The target was a BON domain-containing protein from Actinomycetota.

Target sequence, possibly a single domain: MKGGGPAERGQPDHYLVQHVREALAADPRVGELHVEVTMAGDRVFITGAVPSEERRTVIAAVVEELLPDHEVSNHVTVEPISGVPEVEQLG

Starting nanobody, numbered sequentially like the target: QVQLQESGGGLVQAGGSLRLSCAASGRTSGVYGMGWFRQAPGKEREFVAAIGLILGKTNYADSVKGRFTISRDNAKNTVYLQMNSLKPEDTAVYYCAAGPSWKNPASFEYWGQGTQVTVSS

The two are predicted to dock like this:
């Protein structure tokens, strides 16, 4: 949902970005935060690296619920933590 | 995998109320939304309501706003649909569904068997 005209967002994006970062840091399902959030219009972009697909998906789910009027683009990559074995069969 | 079991359907007179329940069991990894769809005979299945499992945000089809309320009980892994002021047009099989995105119910990939709701005039 959006209100008013094309620029209805109205608020400085850095305050919304900080709010999202705080919510992600507070959510126990997210864990470590190596992600960045940026906004353009009614779109929000999530970038960075996390150790598992589960964490990649939960981050997007948190942002979707926090910002129901934004389109979420999840560009987080999965990069297993060094020293923890990845699935042994690749390919 | 996630298993969904609906209950609470039945026969009710117009103007009456019903509460549907959907219990989720199994592994809920990757499931962040649950909701309800309904399908009347000979019609396409339609969205009714969804709830986010992280913050509890809700979304409703226009046809049920003000009459239906979706809620959750995280301790029981259960979602409810309270249906008030029921109309004959609400007659349908109601399906519980779950998936990765509360905002995008089209992405729901787990479905219950459905429970019949019949509203008589």
């Amino acid at each position: 949902m959006k209100g008013g005209g094309p620029a209805e967002r109205g608020q400085p994006d850095h305050y919304l970005v900080q709010h999202v970062r705080e919510a992600l840091a507070a959510d126990p399902r997210v864990g470590e935060l190596h992600v960045e959030v940026t906004m353009a219009g009614d779109r929000v972009f999530i970038t960075g690296a996390v150790p598992s697909e589960e964490r990649r998906t939960v981050i997007a789910a948190v942002v979707e619920e926090l910002l129901p009027d934004h389109e979420v683009s999840n560009h987080v990559t999965v990069e297993p933590i060094s020293g923890v074995p990845e699935v042994e069969q690749l390919g | 995998q996630v298993q969904l079991q609906e209950s609470g359907g039945g026969l009710v007179q117009a103007g009456g109320s019903l509460r549907l329940s959907c219990a989720a069991s199994g592994r809920t990894s990757g499931v962040y939304g649950m909701g309800w769809f309904r399908q009347a005979p000979g019609k396409e299945r339609e969205f009714v309501a969804a709830i986010g499992l992280i913050l509890g945000k809700t979304n409703y089809a226009d046809s049920v706003k003000g009459r239906f309320t979706i809620s959750r009980d995280n301790a029981k892994n259960t979602v409810y649909l309270q249906m008030n002021s029921l109309k004959p047009e609400d007659t349908a099989v109601y399906y519980c569904a779950a998936g990765p995105s509360w905002k995008n119910p089209a992405s729901f990939e787990y479905w219950g068997q459905g429970t019949q709701v019949t509203v008589s005039s």

Each reported effect rests on a computed assessment of a predicted interface, and neither structures nor outcomes were measured.

The first mutant carried L55N in the binder's CDR2. The starting design, which served as the incumbent (the best design so far), had no reliable pose, so L55 had no assignable contacts. Compared with it, L55N was predicted to bind more weakly. The mutant also lacked a dependable pose, leaving the loss unexplained.

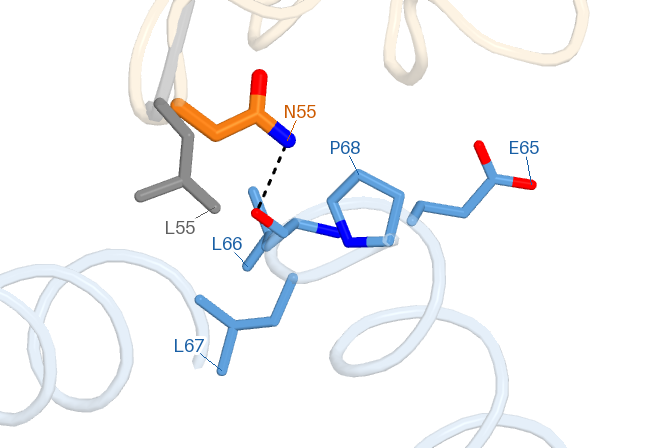
L55N near target E65, L66, L67 and P68, with the old binder overlaid on the new pose; close-ups show old side chains in gray, new ones in orange and target residues in blue. Dashes in these pictures mark polar contacts in a single prediction; the text follows the consensus of the predictions, so the two can differ.

The next mutant combined I54Y in CDR2 with W102M and K103I in CDR3, where the old residues likewise had no known partners. Its predicted binding was diminished. No trustworthy pose emerged, and no single change could be blamed.

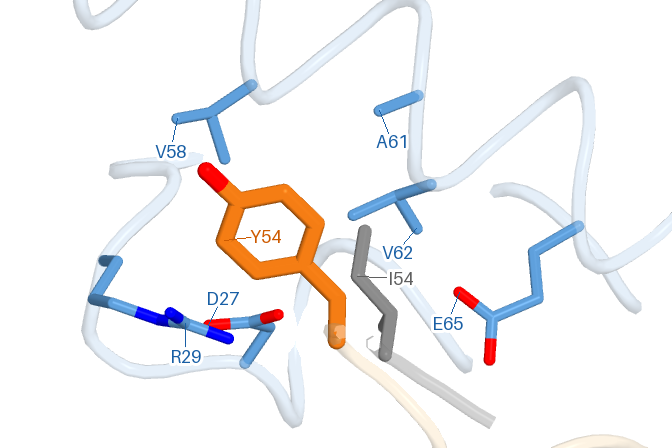
I54Y with target D27, R29, V58, A61, V62 and E65.

Y32R replaced a CDR1 tyrosine, whose contacts were undefined, with a flexible, positively charged residue. With this change, the binder was expected to bind worse. Its placement remained uncertain, and the starting design was kept.

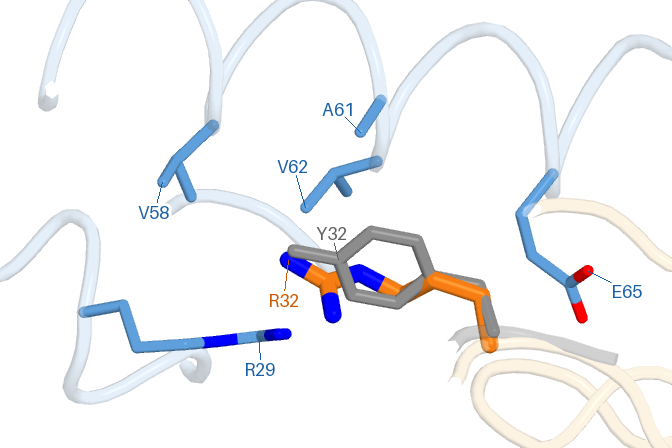
Y32R near target R29, V58, A61, V62 and E65, with the old binder overlaid on the new pose.

L55Y exchanged the CDR2 leucine, still without defined contacts, for a tyrosine. Against the target, this mutant was predicted to perform far better, and it became the incumbent. A clear pose appeared, with Y55 resting on target V62, E65 and L66 and its backbone hydrogen-bonding to E65. A broad aromatic ring probably covered this partly hydrophobic helical surface better than leucine or the small, polar asparagine could.

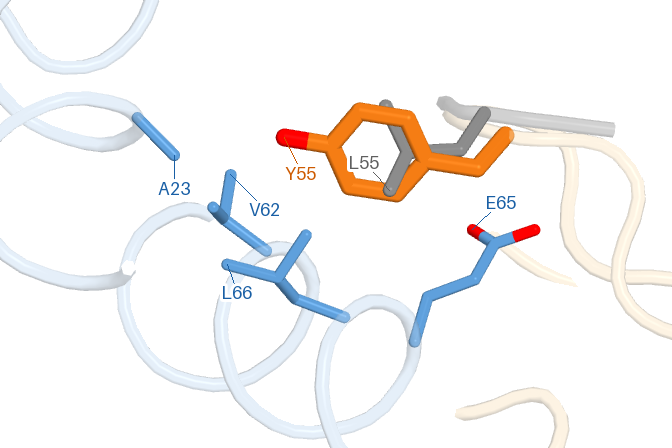
L55Y with target A23, V62, E65 and L66.

Y32N, K57I and W102F were made together. Binder Y32 had lain against target T57, V58 and A61. Binder K57 had touched target E65 and hydrogen-bonded to its backbone, while W102 had contacted E65 and P68. In the prediction, the combination neither helped nor hurt binding appreciably, and it was not retained. N32 reached only A61, and F102 only E65. I57 lost the hydrogen bond but touched both E65 and P68, and binder I54 gained contact with E65. These gains may have offset the losses.

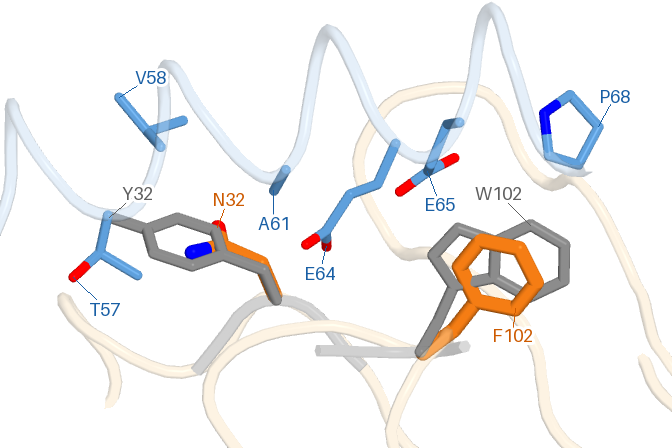
Y32N and W102F near target T57, V58, A61, E64, E65 and P68, with the old binder overlaid on the new pose.

G56D added an acidic side chain to a CDR2 glycine whose backbone hydrogen-bonded to target E65. The computed verdict was roughly neutral for binding, so the incumbent stood. D56 made the same bond and nothing more, suggesting that this position contributed mainly through its backbone.

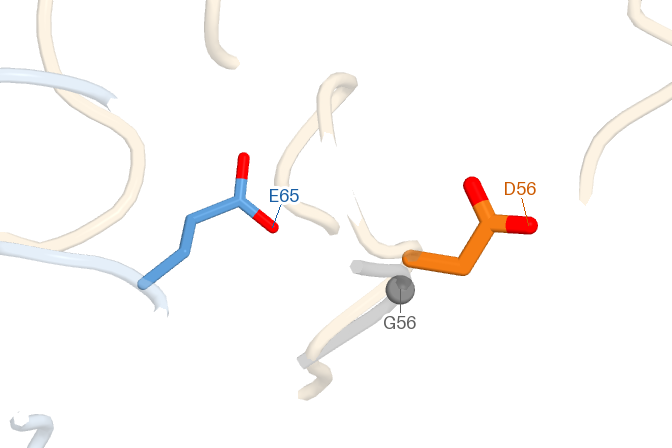
G56D with target E65.

Another mutant joined Y32H with P100Y and S101T in CDR3. Binder Y32 had covered target T57, V58 and A61, P100 had grazed T57 and A61, and S101 had hydrogen-bonded to target E64. Relative to the incumbent, predicted binding was far weaker, and the pose became unreliable. Replacing a rigid proline with a bulky ring, or adding a branch to the serine, might have disturbed CDR3, but this mutant did not separate the changes.

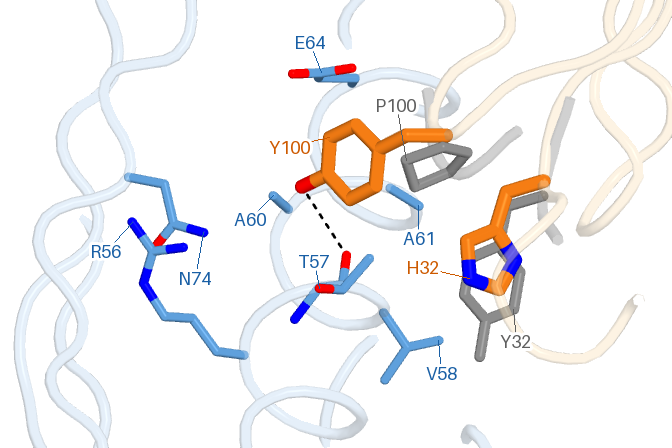
Y32H and P100Y with target R56, T57, V58, A60, A61, E64 and N74.

G52M placed a long side chain on a CDR2 glycine that had only brushed target E65. Modelled binding was greatly diminished, and no credible pose remained. Glycine needs little room and permits unusual backbone angles, so methionine may have crowded the site or distorted the loop.

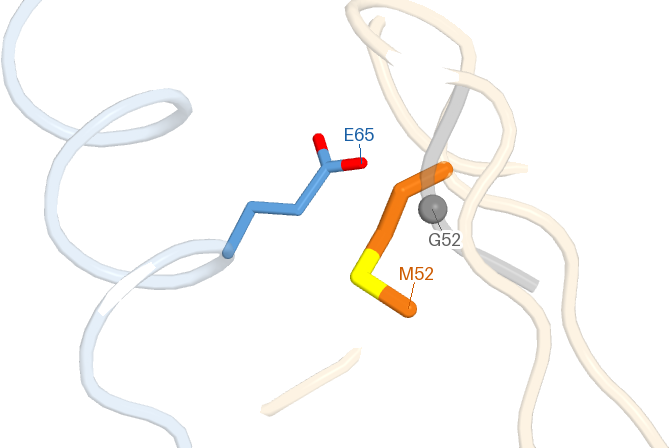
G52M with target E65.

R27S in CDR1 was combined with I54L and K57L. Binder R27 had made no persistent contact. I54 had packed against target A61 and V62 with a backbone hydrogen bond to E65, and K57 had touched E65 and bonded to its backbone. With these changes, the binder was expected to bind worse. S27 stayed clear of the target, L54 kept the old contacts and added target R29, and L57 touched E65, now bonding through its own backbone. These contacts did not explain the decline.

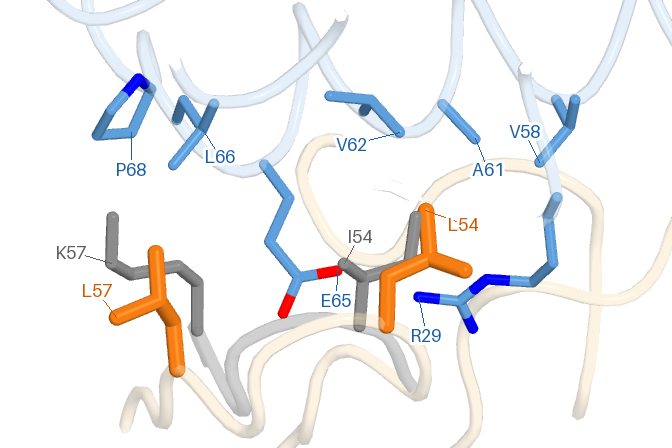
I54L and K57L with target R29, V58, A61, V62, E65, L66 and P68.

G56L put a hydrophobic side chain on the glycine whose backbone bonded to target E65. This mutant was predicted to perform worse than the incumbent. L56 preserved the bond but found nothing to pack against. Since aspartate had been tolerated, the trouble may have been an unburied nonpolar group rather than the loss of glycine.

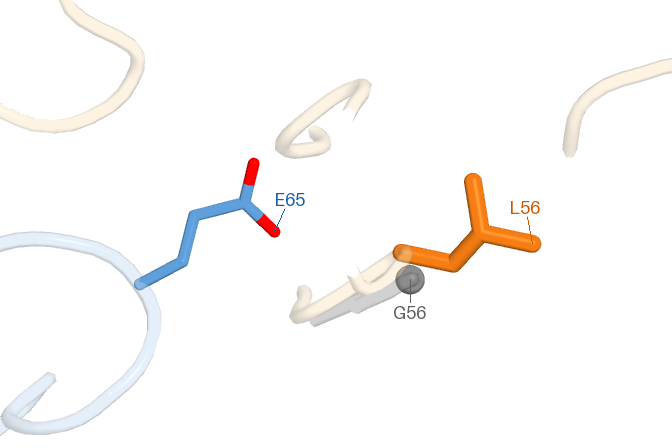
G56L with target E65.

W102Y reduced the size of the CDR3 ring that had lain against target E65 and P68. When binding was computed, the change helped, and the mutant became the incumbent. Y102 retained the contact with E65 but not with P68. The smaller ring, with its polar hydroxyl, may have suited this acidic surface better, although its own contacts showed no gain.

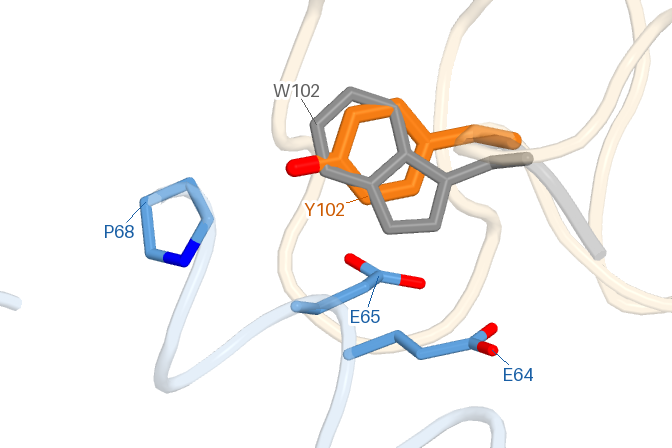
W102Y near target E64, E65 and P68, with the old binder overlaid on the new pose.

Y102V then replaced that tyrosine, which rested on target E65, with a short, branched residue. The change was predicted to destabilize binding. V102 still touched E65, and binder S101 gained packing against target A61 and E64. However, binder L53 lost its backbone hydrogen bond to E65, I54 lost contact with target R29, and K103 lost its bond to the backbone of target P68. The ring had perhaps helped to position both CDR2 and CDR3.

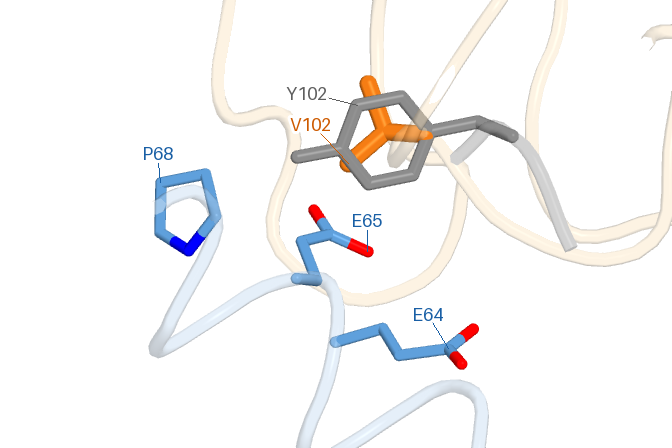
Y102V with target E64, E65 and P68.

G52V introduced valine at the glycine that lightly touched target E65. Compared with the incumbent, predicted binding was much weaker, and the binder could no longer be placed with confidence. As valine is shorter than methionine, length alone seemed not to be the problem.

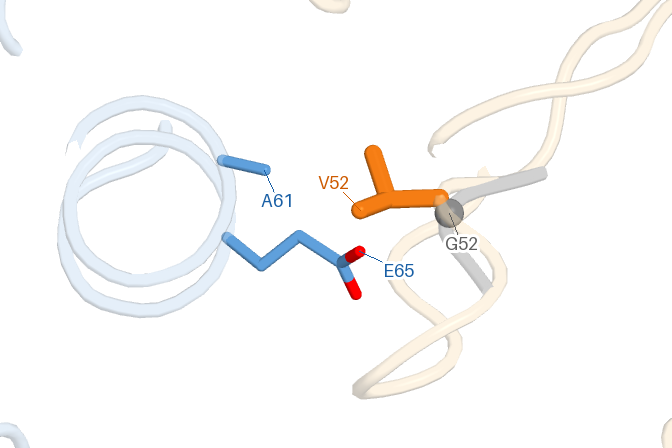
G52V near target A61 and E65, with the mutant overlaid on the incumbent's pose.

G52I set isoleucine at the same position, where glycine just reached target E65. Computed binding was sharply diminished, again without a dependable pose. Straight and branched side chains had now fared alike, consistent with a need for glycine's small size or backbone freedom.

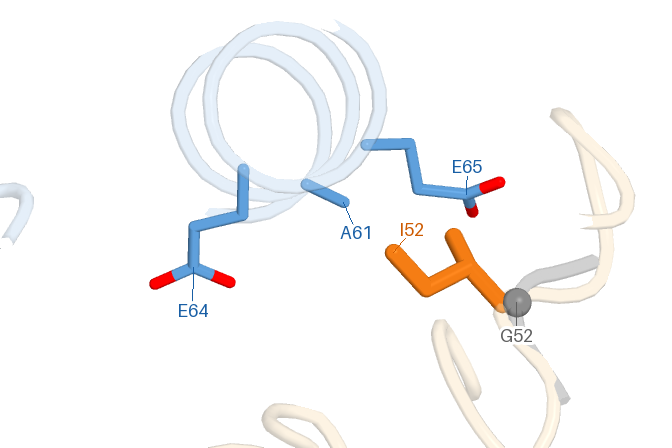
G52I near target A61, E64 and E65, with the mutant overlaid on the incumbent's pose.

G52S, Y55F and S101N formed the next mutant. Binder G52 had grazed target E65, Y55 had covered V62, E65 and L66 with a backbone bond to E65, and S101 had bonded to E64. With these changes, the binder was expected to bind far worse. No reliable pose survived. The earlier results made G52S a plausible cause, but removing the tyrosine hydroxyl or lengthening residue 101 could also have contributed.

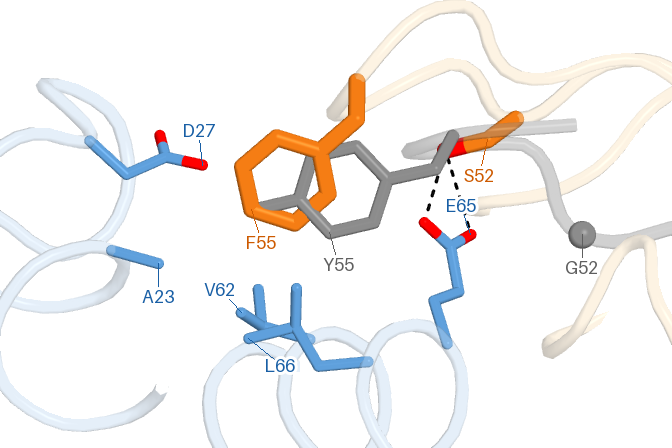
Y55F and G52S with target A23, D27, V62, E65 and L66.

I54L, G56D and K57A were combined within CDR2. In the incumbent, binder I54 had touched target R29, A61, V62 and E65, K57 had touched E65, and all three positions had bonded to E65 through their backbones. This mutant was predicted to perform better and became the incumbent. The backbone bonds persisted, L54 packed against R29, A61 and V62, and A57 still touched E65. Binder Y55 gained contact with target G4 and a hydrogen bond to target D27. The loop may have settled so as to engage the tyrosine more fully. No single change could be credited, since G56D alone had been neutral and I54L had also appeared in a weaker mutant.

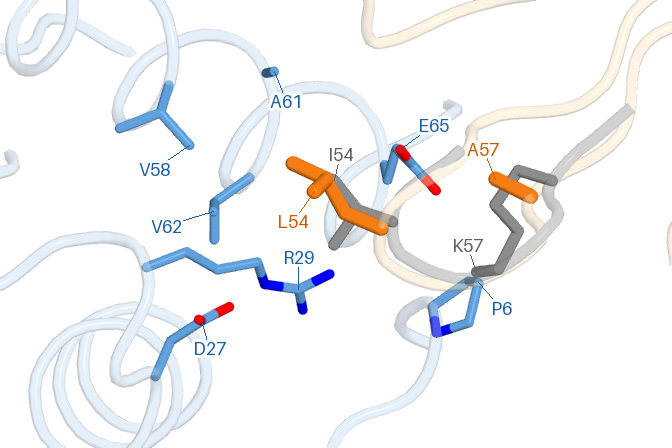
I54L and K57A with target P6, D27, R29, V58, A61, V62 and E65.

Y32H was tested alone, replacing the tyrosine that lay on target T57, V58 and A61. In the model it neither helped nor hurt binding appreciably, and tyrosine was kept. H32 touched the same residues, while binder L54 gained contact with V58 and A57 lost its backbone bond to E65. A smaller ring apparently sufficed, which suggested that the earlier collapse involving Y32H owed more to P100Y, S101T or both.

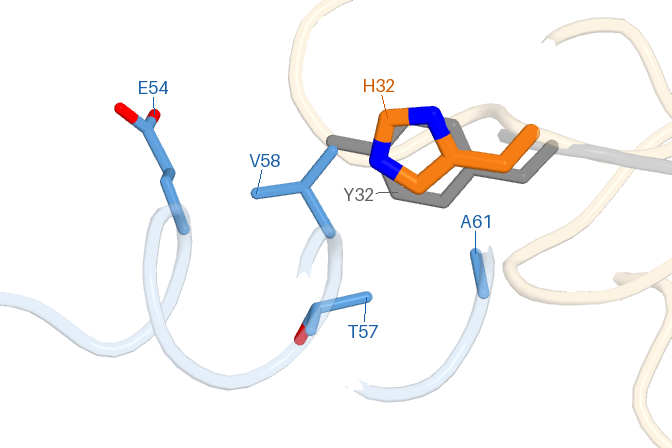
Y32H with target E54, T57, V58 and A61.

The best design overall carried I54L, L55Y, G56D, K57A and W102Y. It was predicted to bind far better than the starting nanobody, although its modelled interface was only moderately certain.

Final sequence: QVQLQESGGGLVQAGGSLRLSCAASGRTSGVYGMGWFRQAPGKEREFVAAIGLLYDATNYADSVKGRFTISRDNAKNTVYLQMNSLKPEDTAVYYCAAGPSYKNPASFEYWGQGTQVTVSS

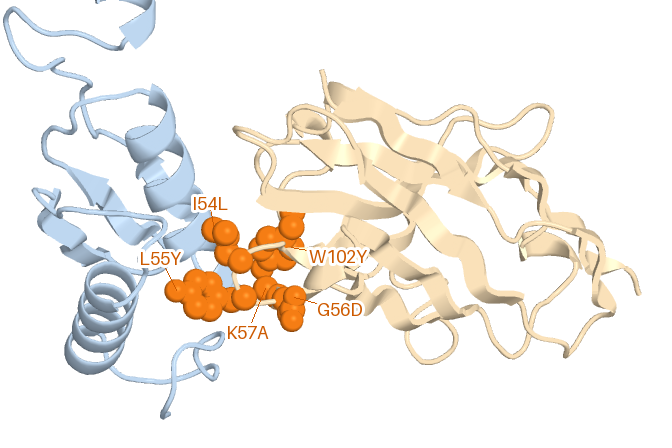
The final complex, with the target in pale blue, the binder in pale orange and side chains that differ from the start as orange spheres.

The predictions favored a binder that gripped the target helix around E65, with the backbone of CDR2 residues 53 to 57 hydrogen-bonding to that glutamate. Tyrosine at binder position 55 gave the largest gain, and in the final design it covered target G4, V62, E65 and L66 and bonded to D27. Beside it, an aliphatic residue at 54 packed against target R29, A61 and V62, glycine or aspartate suited 56, and alanine sufficed at 57.

In the other loops, the models favored a ring, tyrosine or histidine, at binder position 32 over target T57, V58 and A61. Tyrosine at 102, lying on target E64 and E65, was preferred to tryptophan or valine. Polar side chains completed the interface, with binder S101 bonding to target E64 and K103 to the backbone of target L67, P68 and H70, though neither was varied alone.

Above all, the predictions argued against replacing binder G52, since every mutant that did so lost its pose. They also disfavored asparagine at 55, leucine at 56 and, in the starting design, arginine at 32, and they counseled caution at P100 and S101, which were changed only in combinations that fared much worse.